The target was fumarate hydratase from Sphingobacteriaceae.

Target sequence: MNPNLQKPGEKYIQGEWQQDSVPAQKRLVAYSLYTLKFSCDSFFVKISSYSKVNYGADTCMNSGHWAEYIRGTYSQKQDTLHLKGQFCNADGSYKDEKGCFRSGDYEEFFKVKHPADSVIQFLSTSNVIPINAHLIKRTSCVPKPL

Starting minibinder sequence: NRILALIFYDDNGRPFYAIVFEIDEKYDGIVEEYKIKLRELGDDYKKKQEFARKFVKYLLRLLEKE

In silico complex, binder last:
Amino acid sequence: MNPNLQKPGEKYIQGEWQQDSVPAQKRLVAYSLYTLKFSCDSFFVKISSYSKVNYGADTCMNSGHWAEYIRGTYSQKQDTLHLKGQFCNADGSYKDEKGCFRSGDYEEFFKVKHPADSVIQFLSTSNVIPINAHLIKRTSCVPKPL
Amino acid sequence: NRILALIFYDDNGRPFYAIVFEIDEKYDGIVEEYKIKLRELGDDYKKKQEFARKFVKYLLRLLEKE
């Protein structure tokens, strides 16, 4: 194998996955919905957050609906997916810490269940609300030079 | 309605996650029983975190059926 190429990642996860809702959504004061993109060993995540409580005077709160973006690389060992990267702007560019909401380093571990080709569950080891997502776009990896 | 906040802490005592519910007062009995059982665990913070996670899963299932 050529060690100077991008790693292929996990075949089953290649593509775009979308979360439509969370359990008991109406009873949560705040919740987040994920869109996860995996390409080779890279990821790009959009977190759409909603809150019934907002400050009104903070332009970042956007009437209780805002988005955050994360990019990086991932690896998997057994059923555990390890994502490591950083919060970024929507276009993937560097996010200034003076901007709205989270910035800087991101690291998360997910237990993954893949019961069907187009259905996946991510459960963060730091969270109790599962991410139930479905495949919206299938892709294949063409590894890039590092 | 009531606001029920459950905050989870890492091994360093630092909060790393919170779940905040807006629930009907009819659930006050279940919440009070949870608080009593949590107090019975005393300073066993690992078991308290385990019990809190189980309670959140139970509550989510209960509220989903509404």

All structures here were generated by a model, and every effect on binding was predicted from them rather than measured.

The first round made the edit I19R in the binder's second strand, where Ile19 lay against the target's Leu28, Val128 and Ile129. The change was predicted to be severely damaging, and the starting design was kept. The variant could not be placed reliably on the target. A likely reason is that arginine brought a charge among nonpolar side chains, which could not compensate it for the loss of surrounding water.

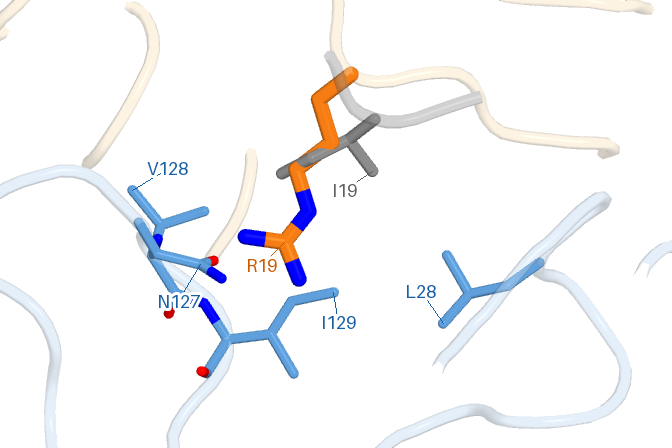
I19R laid onto the earlier design's pose, with the old side chain in gray, the new one in orange, and target residues Leu28, Asn127, Val128 and Ile129 in blue. Only one of the repeated predictions is pictured each time, with dashes for its possible hydrogen bonds; the text counts only contacts that most of the models share.

Round 2 tried F21K, further along the same strand, where the binder's Phe21 rested on the target's Leu28. The prediction was that this would be highly damaging, so it was dropped. No dependable binding arrangement emerged. Lysine probably could not replace the broad, nonpolar face that the ring offered to the leucine.

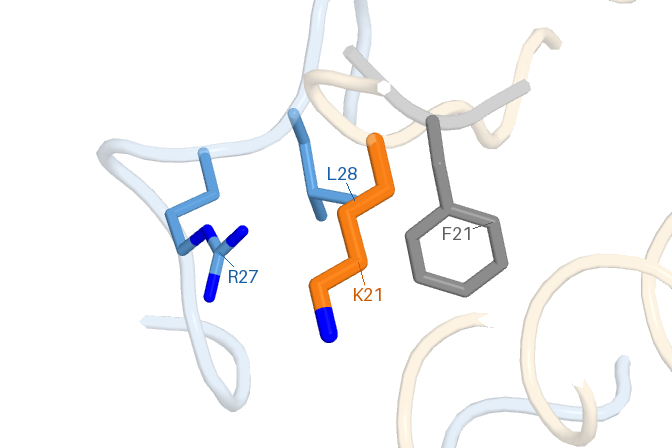
F21K beside the target's Arg27 and Leu28.

In round 3, L63Y+E64D altered the binder's second helix. Leu63 had leaned on the target's Arg27, while Glu64 touched the target's Pro23 and hydrogen-bonded to the backbone of its Ala24. The pair was predicted to be tolerated, with no real gain, and was not kept. Tyr63 still met Arg27, as the binder's Phe21 now did, but the shorter Asp64 lost the hydrogen bond and only grazed Pro23 and Ala24. That bond may have mattered little, or the edits may have offset each other.

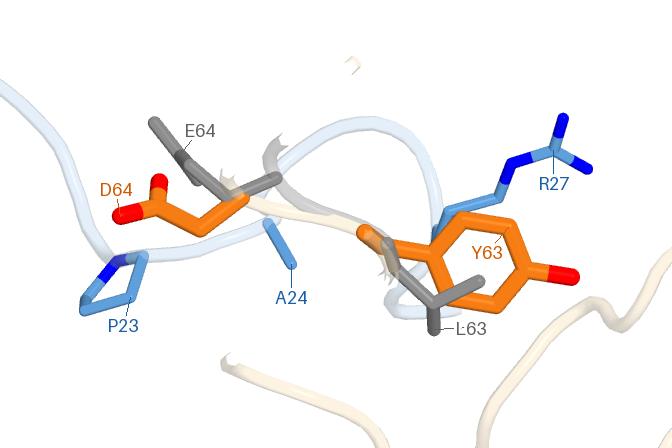
L63Y+E64D with target residues Pro23, Ala24 and Arg27.

Round 4 introduced E22D in the second strand. The binder's Glu22 made a backbone-to-backbone hydrogen bond with the target's Arg27 and a salt bridge with its Lys52. This edit was predicted to be neutral, and glutamate stayed. Asp22 preserved both interactions, which suggests that the flexible lysine could reach an acidic side chain of either length.

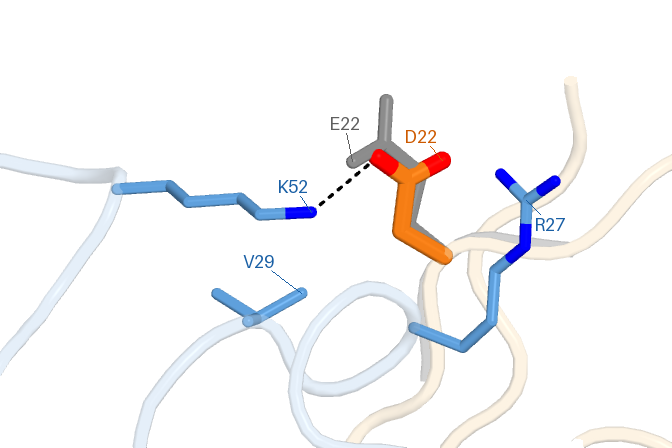
E22D near the target's Arg27, Val29 and Lys52.

The edit in round 5 was F21W, which enlarged the binder ring lying on the target's Leu28. It was predicted to be strongly damaging and was discarded. The model found no convincing way to seat this variant. Tryptophan is aromatic and largely nonpolar, so the position seems to have been sensitive to size and shape as well as to chemistry.

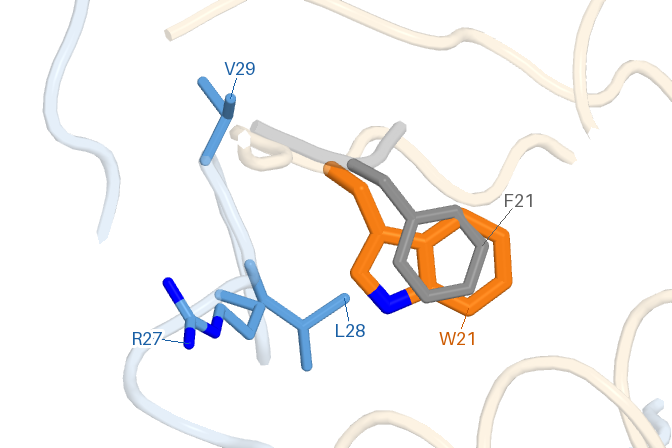
F21W with the target's Arg27, Leu28 and Val29.

Round 6 tested L60G in the second helix, where the binder's Leu60 only brushed the target's Pro23, Ala24 and Ile129. Removing the side chain was predicted to be very damaging, and the starting design remained the best design so far. The variant had no trustworthy position on the target. Such light contacts hardly explain the loss, but glycine makes a backbone more flexible and may have destabilized the helix.

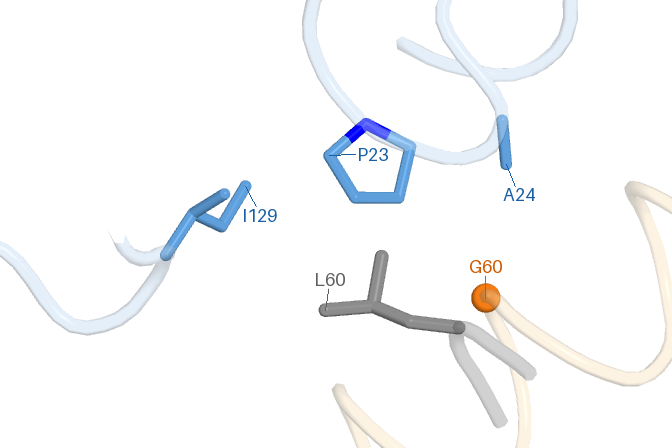
L60G alongside target residues Pro23, Ala24 and Ile129.

Round 7 combined I3L+P15I. Ile3, in the binder's first strand, made only glancing contact with the target's Val29, and Pro15, in a binder loop, had no lasting contact with the target. Together the edits were predicted to be advantageous, and both were carried forward. Leu3 still only skimmed Val29 and Ile15 found no steady partner, so their contacts do not explain the gain. A subtle adjustment of the binder's own fold is possible, and neither edit can be credited alone.

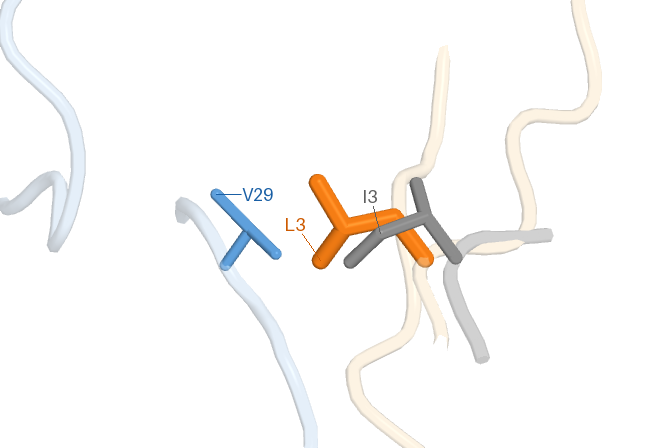
I3L next to the target's Val29.

In round 8 came L60Q. In the best design so far, the binder's Leu60 now sat against the target's Pro23 and Ile129. Glutamine was predicted to be advantageous and was adopted. Gln60 hydrogen-bonded to the backbone of Pro23 and lay against Pro23 and Ala24. Elsewhere, the binder's Ile19 traded contact with the target's Leu28 for Val128, its Phe21 reached the target's Arg27, and its Arg53 bonded to the target backbone at Asn127. Glutamine probably suited the site because it is close to leucine in size yet can donate a hydrogen bond to a backbone carbonyl.

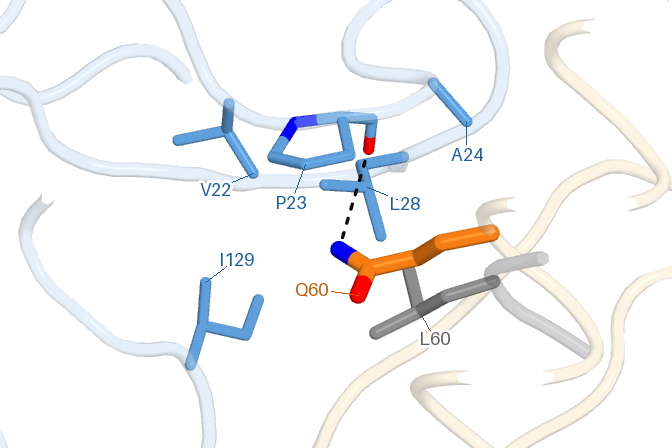
L60Q among the target's Val22, Pro23, Ala24, Leu28 and Ile129.

Round 9 made Q60Y, replacing the binder glutamine that bonded to the target's Pro23 and touched its Ala24. The edit was predicted to be severely damaging, so Gln60 stayed. The complex could no longer be modelled with confidence. Tyrosine can also donate a hydrogen bond, but its rigid ring probably took too much room and held the hydroxyl too far out.

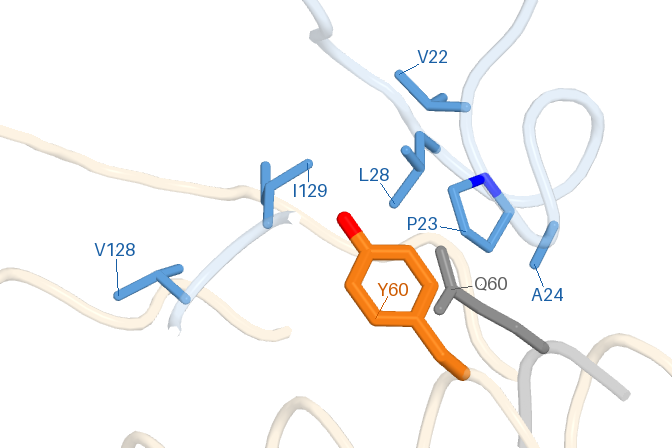
Q60Y with target residues including Pro23, Ala24, Val128 and Ile129.

Round 10 brought F8L to the first strand, where the binder's Phe8 pressed against the target's Val128. Leucine was predicted to be damaging and was not retained. Leu8 still touched Val128, and the binder's Arg53 even gained a hydrogen bond to the target backbone at Thr125. The smaller side chain may have filled the space less completely, since keeping a contact need not mean keeping its fit.

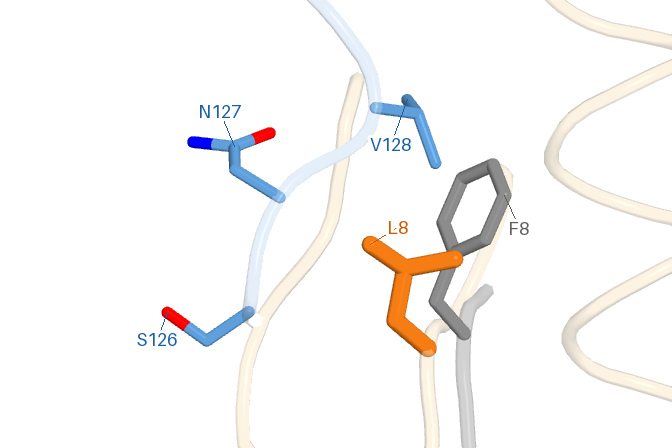
F8L beside the target's Ser126, Asn127 and Val128.

With Q60K, round 11 put lysine in place of the binder glutamine that met the target's Pro23 and Ala24. This was predicted to be highly damaging and was set aside. No reliable placement was found. Lysine has both reach and hydrogen-bond donors, so its charge was a plausible problem in these fairly nonpolar surroundings. Taken together, the variants at position 60 pointed to a preference for an uncharged side chain of medium size.

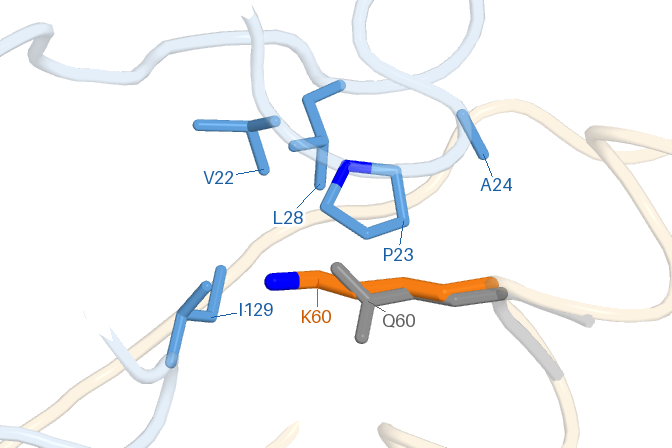
Q60K laid onto the earlier design's pose, near the target's Val22, Pro23, Ala24, Leu28 and Ile129.

Round 12 tried R53K in the second helix. The binder's Arg53 hydrogen-bonded to the target backbone at Asn127 and rested on the neighbouring Val128. The swap was predicted to be tolerated, but it offered no advantage and arginine remained. Lys53 lost the bond and scarcely reached Val128, and the binder's Tyr17 also lost its hydrogen bond to Asn127. These interactions apparently contributed little in this design.

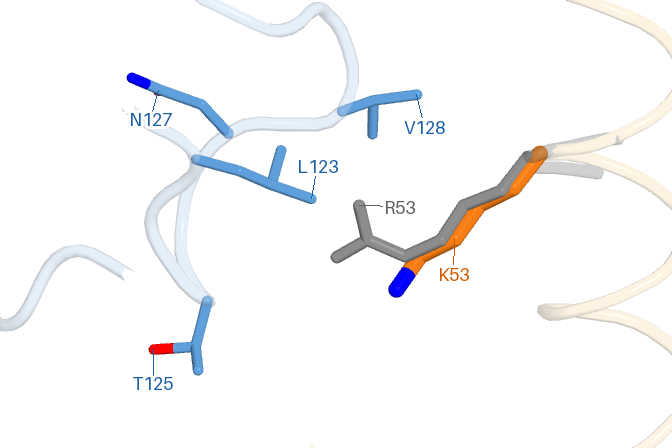
R53K with the target's Leu123, Thr125, Asn127 and Val128.

Round 13 paired F21Y+L63M. Both binder residues touched the target's Arg27, and Phe21 also lay on its Leu28. The combination was predicted to be strongly damaging, and neither edit was kept. How the variant would sit on the target was left uncertain. Earlier rounds cast suspicion on position 21, where an added hydroxyl might fit poorly, but its effect could not be separated from that of the methionine.

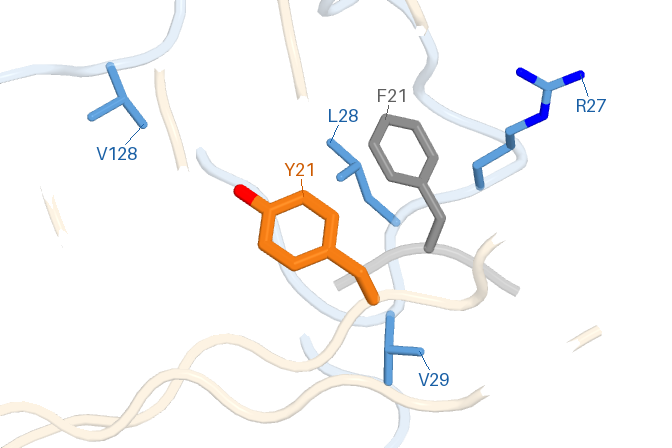
F21Y near target residues Arg27, Leu28, Val29 and Val128.

In round 14, L3S replaced the binder leucine that lightly touched the target's Val29. The edit was predicted to be essentially neutral, and Leu3 stayed. Ser3 had no persistent target contact. The binder's Ile19 moved from the target's Val128 to Leu28, its Glu22 came against the target's Val29, and its Phe21 left the target's Arg27. A large nonpolar side chain thus seemed unnecessary at position 3.

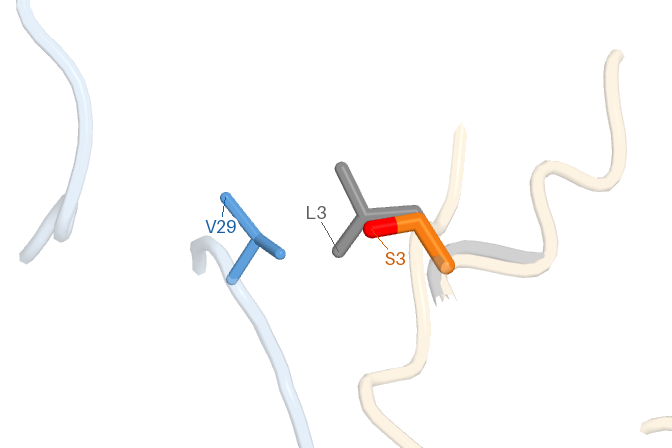
L3S with the target's Val29.

Round 15 made F8K, exchanging the binder ring that lay on the target's Val128 for a flexible, charged chain. This was predicted to be very damaging and was rejected. Lys8 nevertheless touched the target's Ser126 and Val128 and hydrogen-bonded to its backbone at Thr125. Those contacts probably could not repay the loss of the ring and the cost of partly burying a charge, which would also explain why lysine fared worse than leucine.

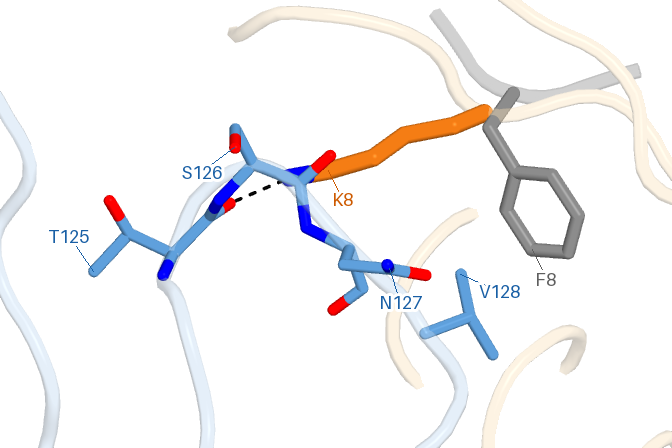
F8K alongside the target's Thr125, Ser126, Asn127 and Val128.

Round 16 introduced Y17R in the second strand. The binder's Tyr17 hydrogen-bonded to the target's Asn127 and lay against both it and Val128. Arginine was predicted to be advantageous, and this variant became the best design so far. Arg17 kept a bond to Asn127 and contact with Val128 while adding a bond to the target backbone at Ser126. The binder's Arg53 gained a bond to the target backbone at Thr125 and its Gln60 reached the target's Ile129, while its Phe21 and Glu64 lost touch with the target's Arg27 and Ala24, respectively. Arginine's long stem and spread of hydrogen-bond donors probably matched this loop, which offered polar oxygens next to a valine.

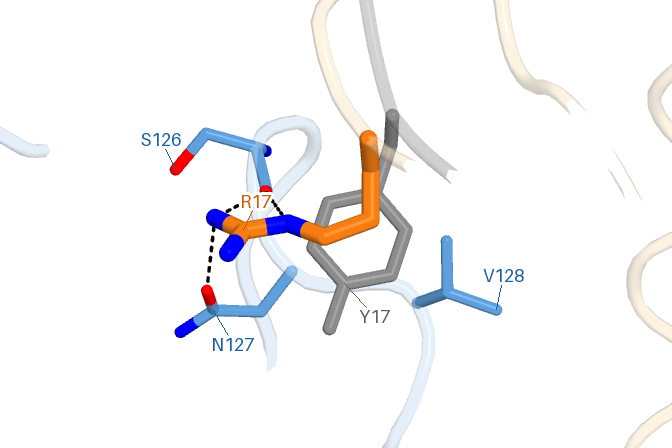
Y17R beside target residues Ser126, Asn127 and Val128.

Round 17 applied F21W to the updated binder, in which Phe21 still rested on the target's Leu28. As before, it was predicted to be severely damaging and was dropped. Trp21 maintained contact with Leu28, but the binder shifted. Its Phe16 left the target's Ser126 for Arg102, its Arg17 gave up the target's Asn127 and Val128 to bond with Tyr34, and its Ile15 met the target's Tyr55. The larger ring seemingly could not fit without disturbing the rest of the interface.

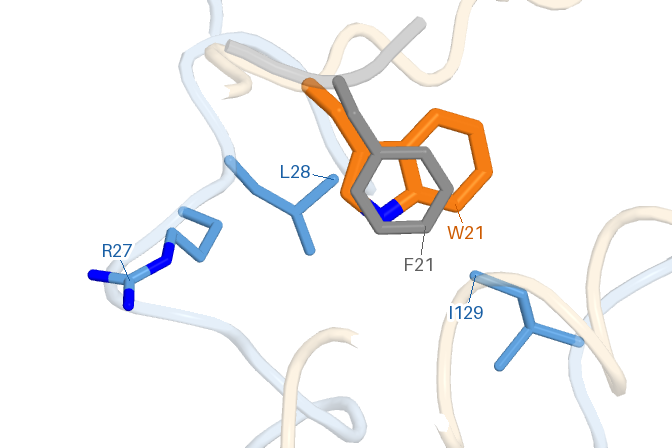
F21W near the target's Arg27, Leu28 and Ile129.

In round 18, I19V shortened the binder side chain lying against the target's Val128 and Ile129. Valine was predicted to be tolerated, without benefit, so Ile19 was retained. Val19 held on to Val128 but no longer reached Ile129. Set beside the arginine result, this suggests that nonpolar character mattered more here than exact length.

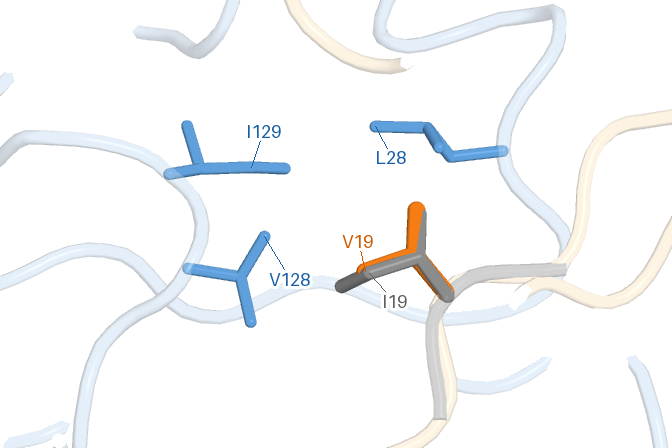
I19V with the target's Leu28, Val128 and Ile129.

Round 19 tested N12D in a binder loop, where Asn12 had no stable contact with the target. The prediction was neutral, and the edit was not adopted. Asp12 likewise had no regular partner, so its charge was probably too remote to matter.

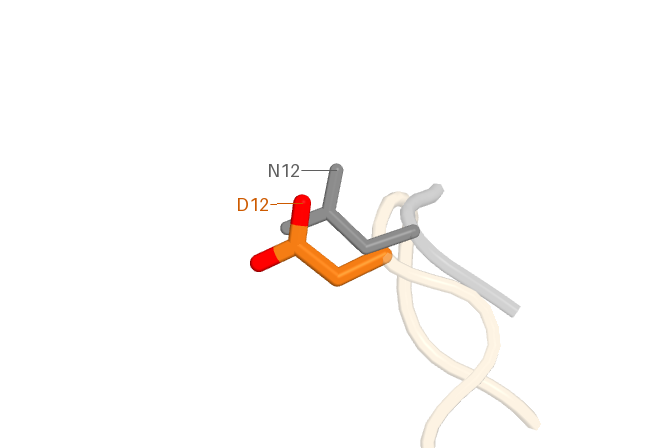
N12D, with no target residue close enough to be drawn.

The best design overall came from round 16 and carried I3L+P15I+Y17R+L60Q. Relative to the start, this set was predicted to be highly advantageous, and its interface was modelled with confidence.

Final sequence: NRLLALIFYDDNGRIFRAIVFEIDEKYDGIVEEYKIKLRELGDDYKKKQEFARKFVKYLQRLLEKE

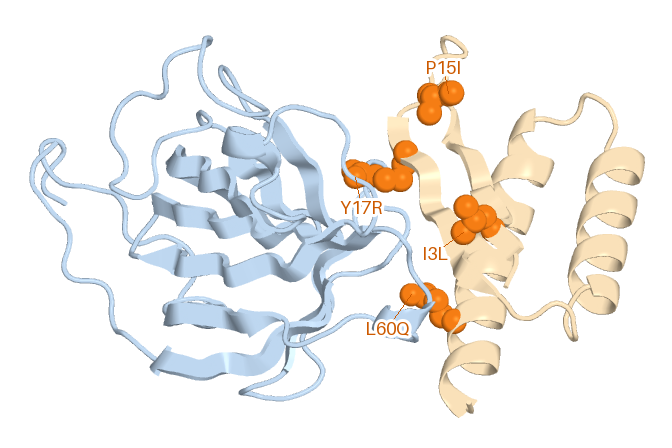
The whole final complex, with the target in pale blue, the binder in pale orange and the side chains that differ from the start as orange spheres.

The predictions favored a binder whose second strand paired with the target backbone, joining binder Val20 to target Val29 and binder Glu22 to target Arg27, while nonpolar side chains covered the target's Leu28, Val128 and Ile129. On the binder, that meant phenylalanine at positions 8 and 21 and isoleucine or valine at 19. Around this patch they favored hydrogen-bond donors that reached the target's loops: Arg17 for Ser126 and Asn127, and the uncharged Gln60 for Pro23. Either acidic residue at binder position 22 could meet the target's Lys52, and binder positions 3, 12 and 53 allowed some variation, as did 63 and 64 when changed together.

The predictions disfavored a positive charge at binder positions 8, 19, 21 and 60, leucine in place of the ring at 8, tryptophan and possibly tyrosine at 21, and glycine or tyrosine at 60. Added hydrogen bonds accompanied predicted gains only when the nonpolar side chains at 8, 19 and 21 stayed in place.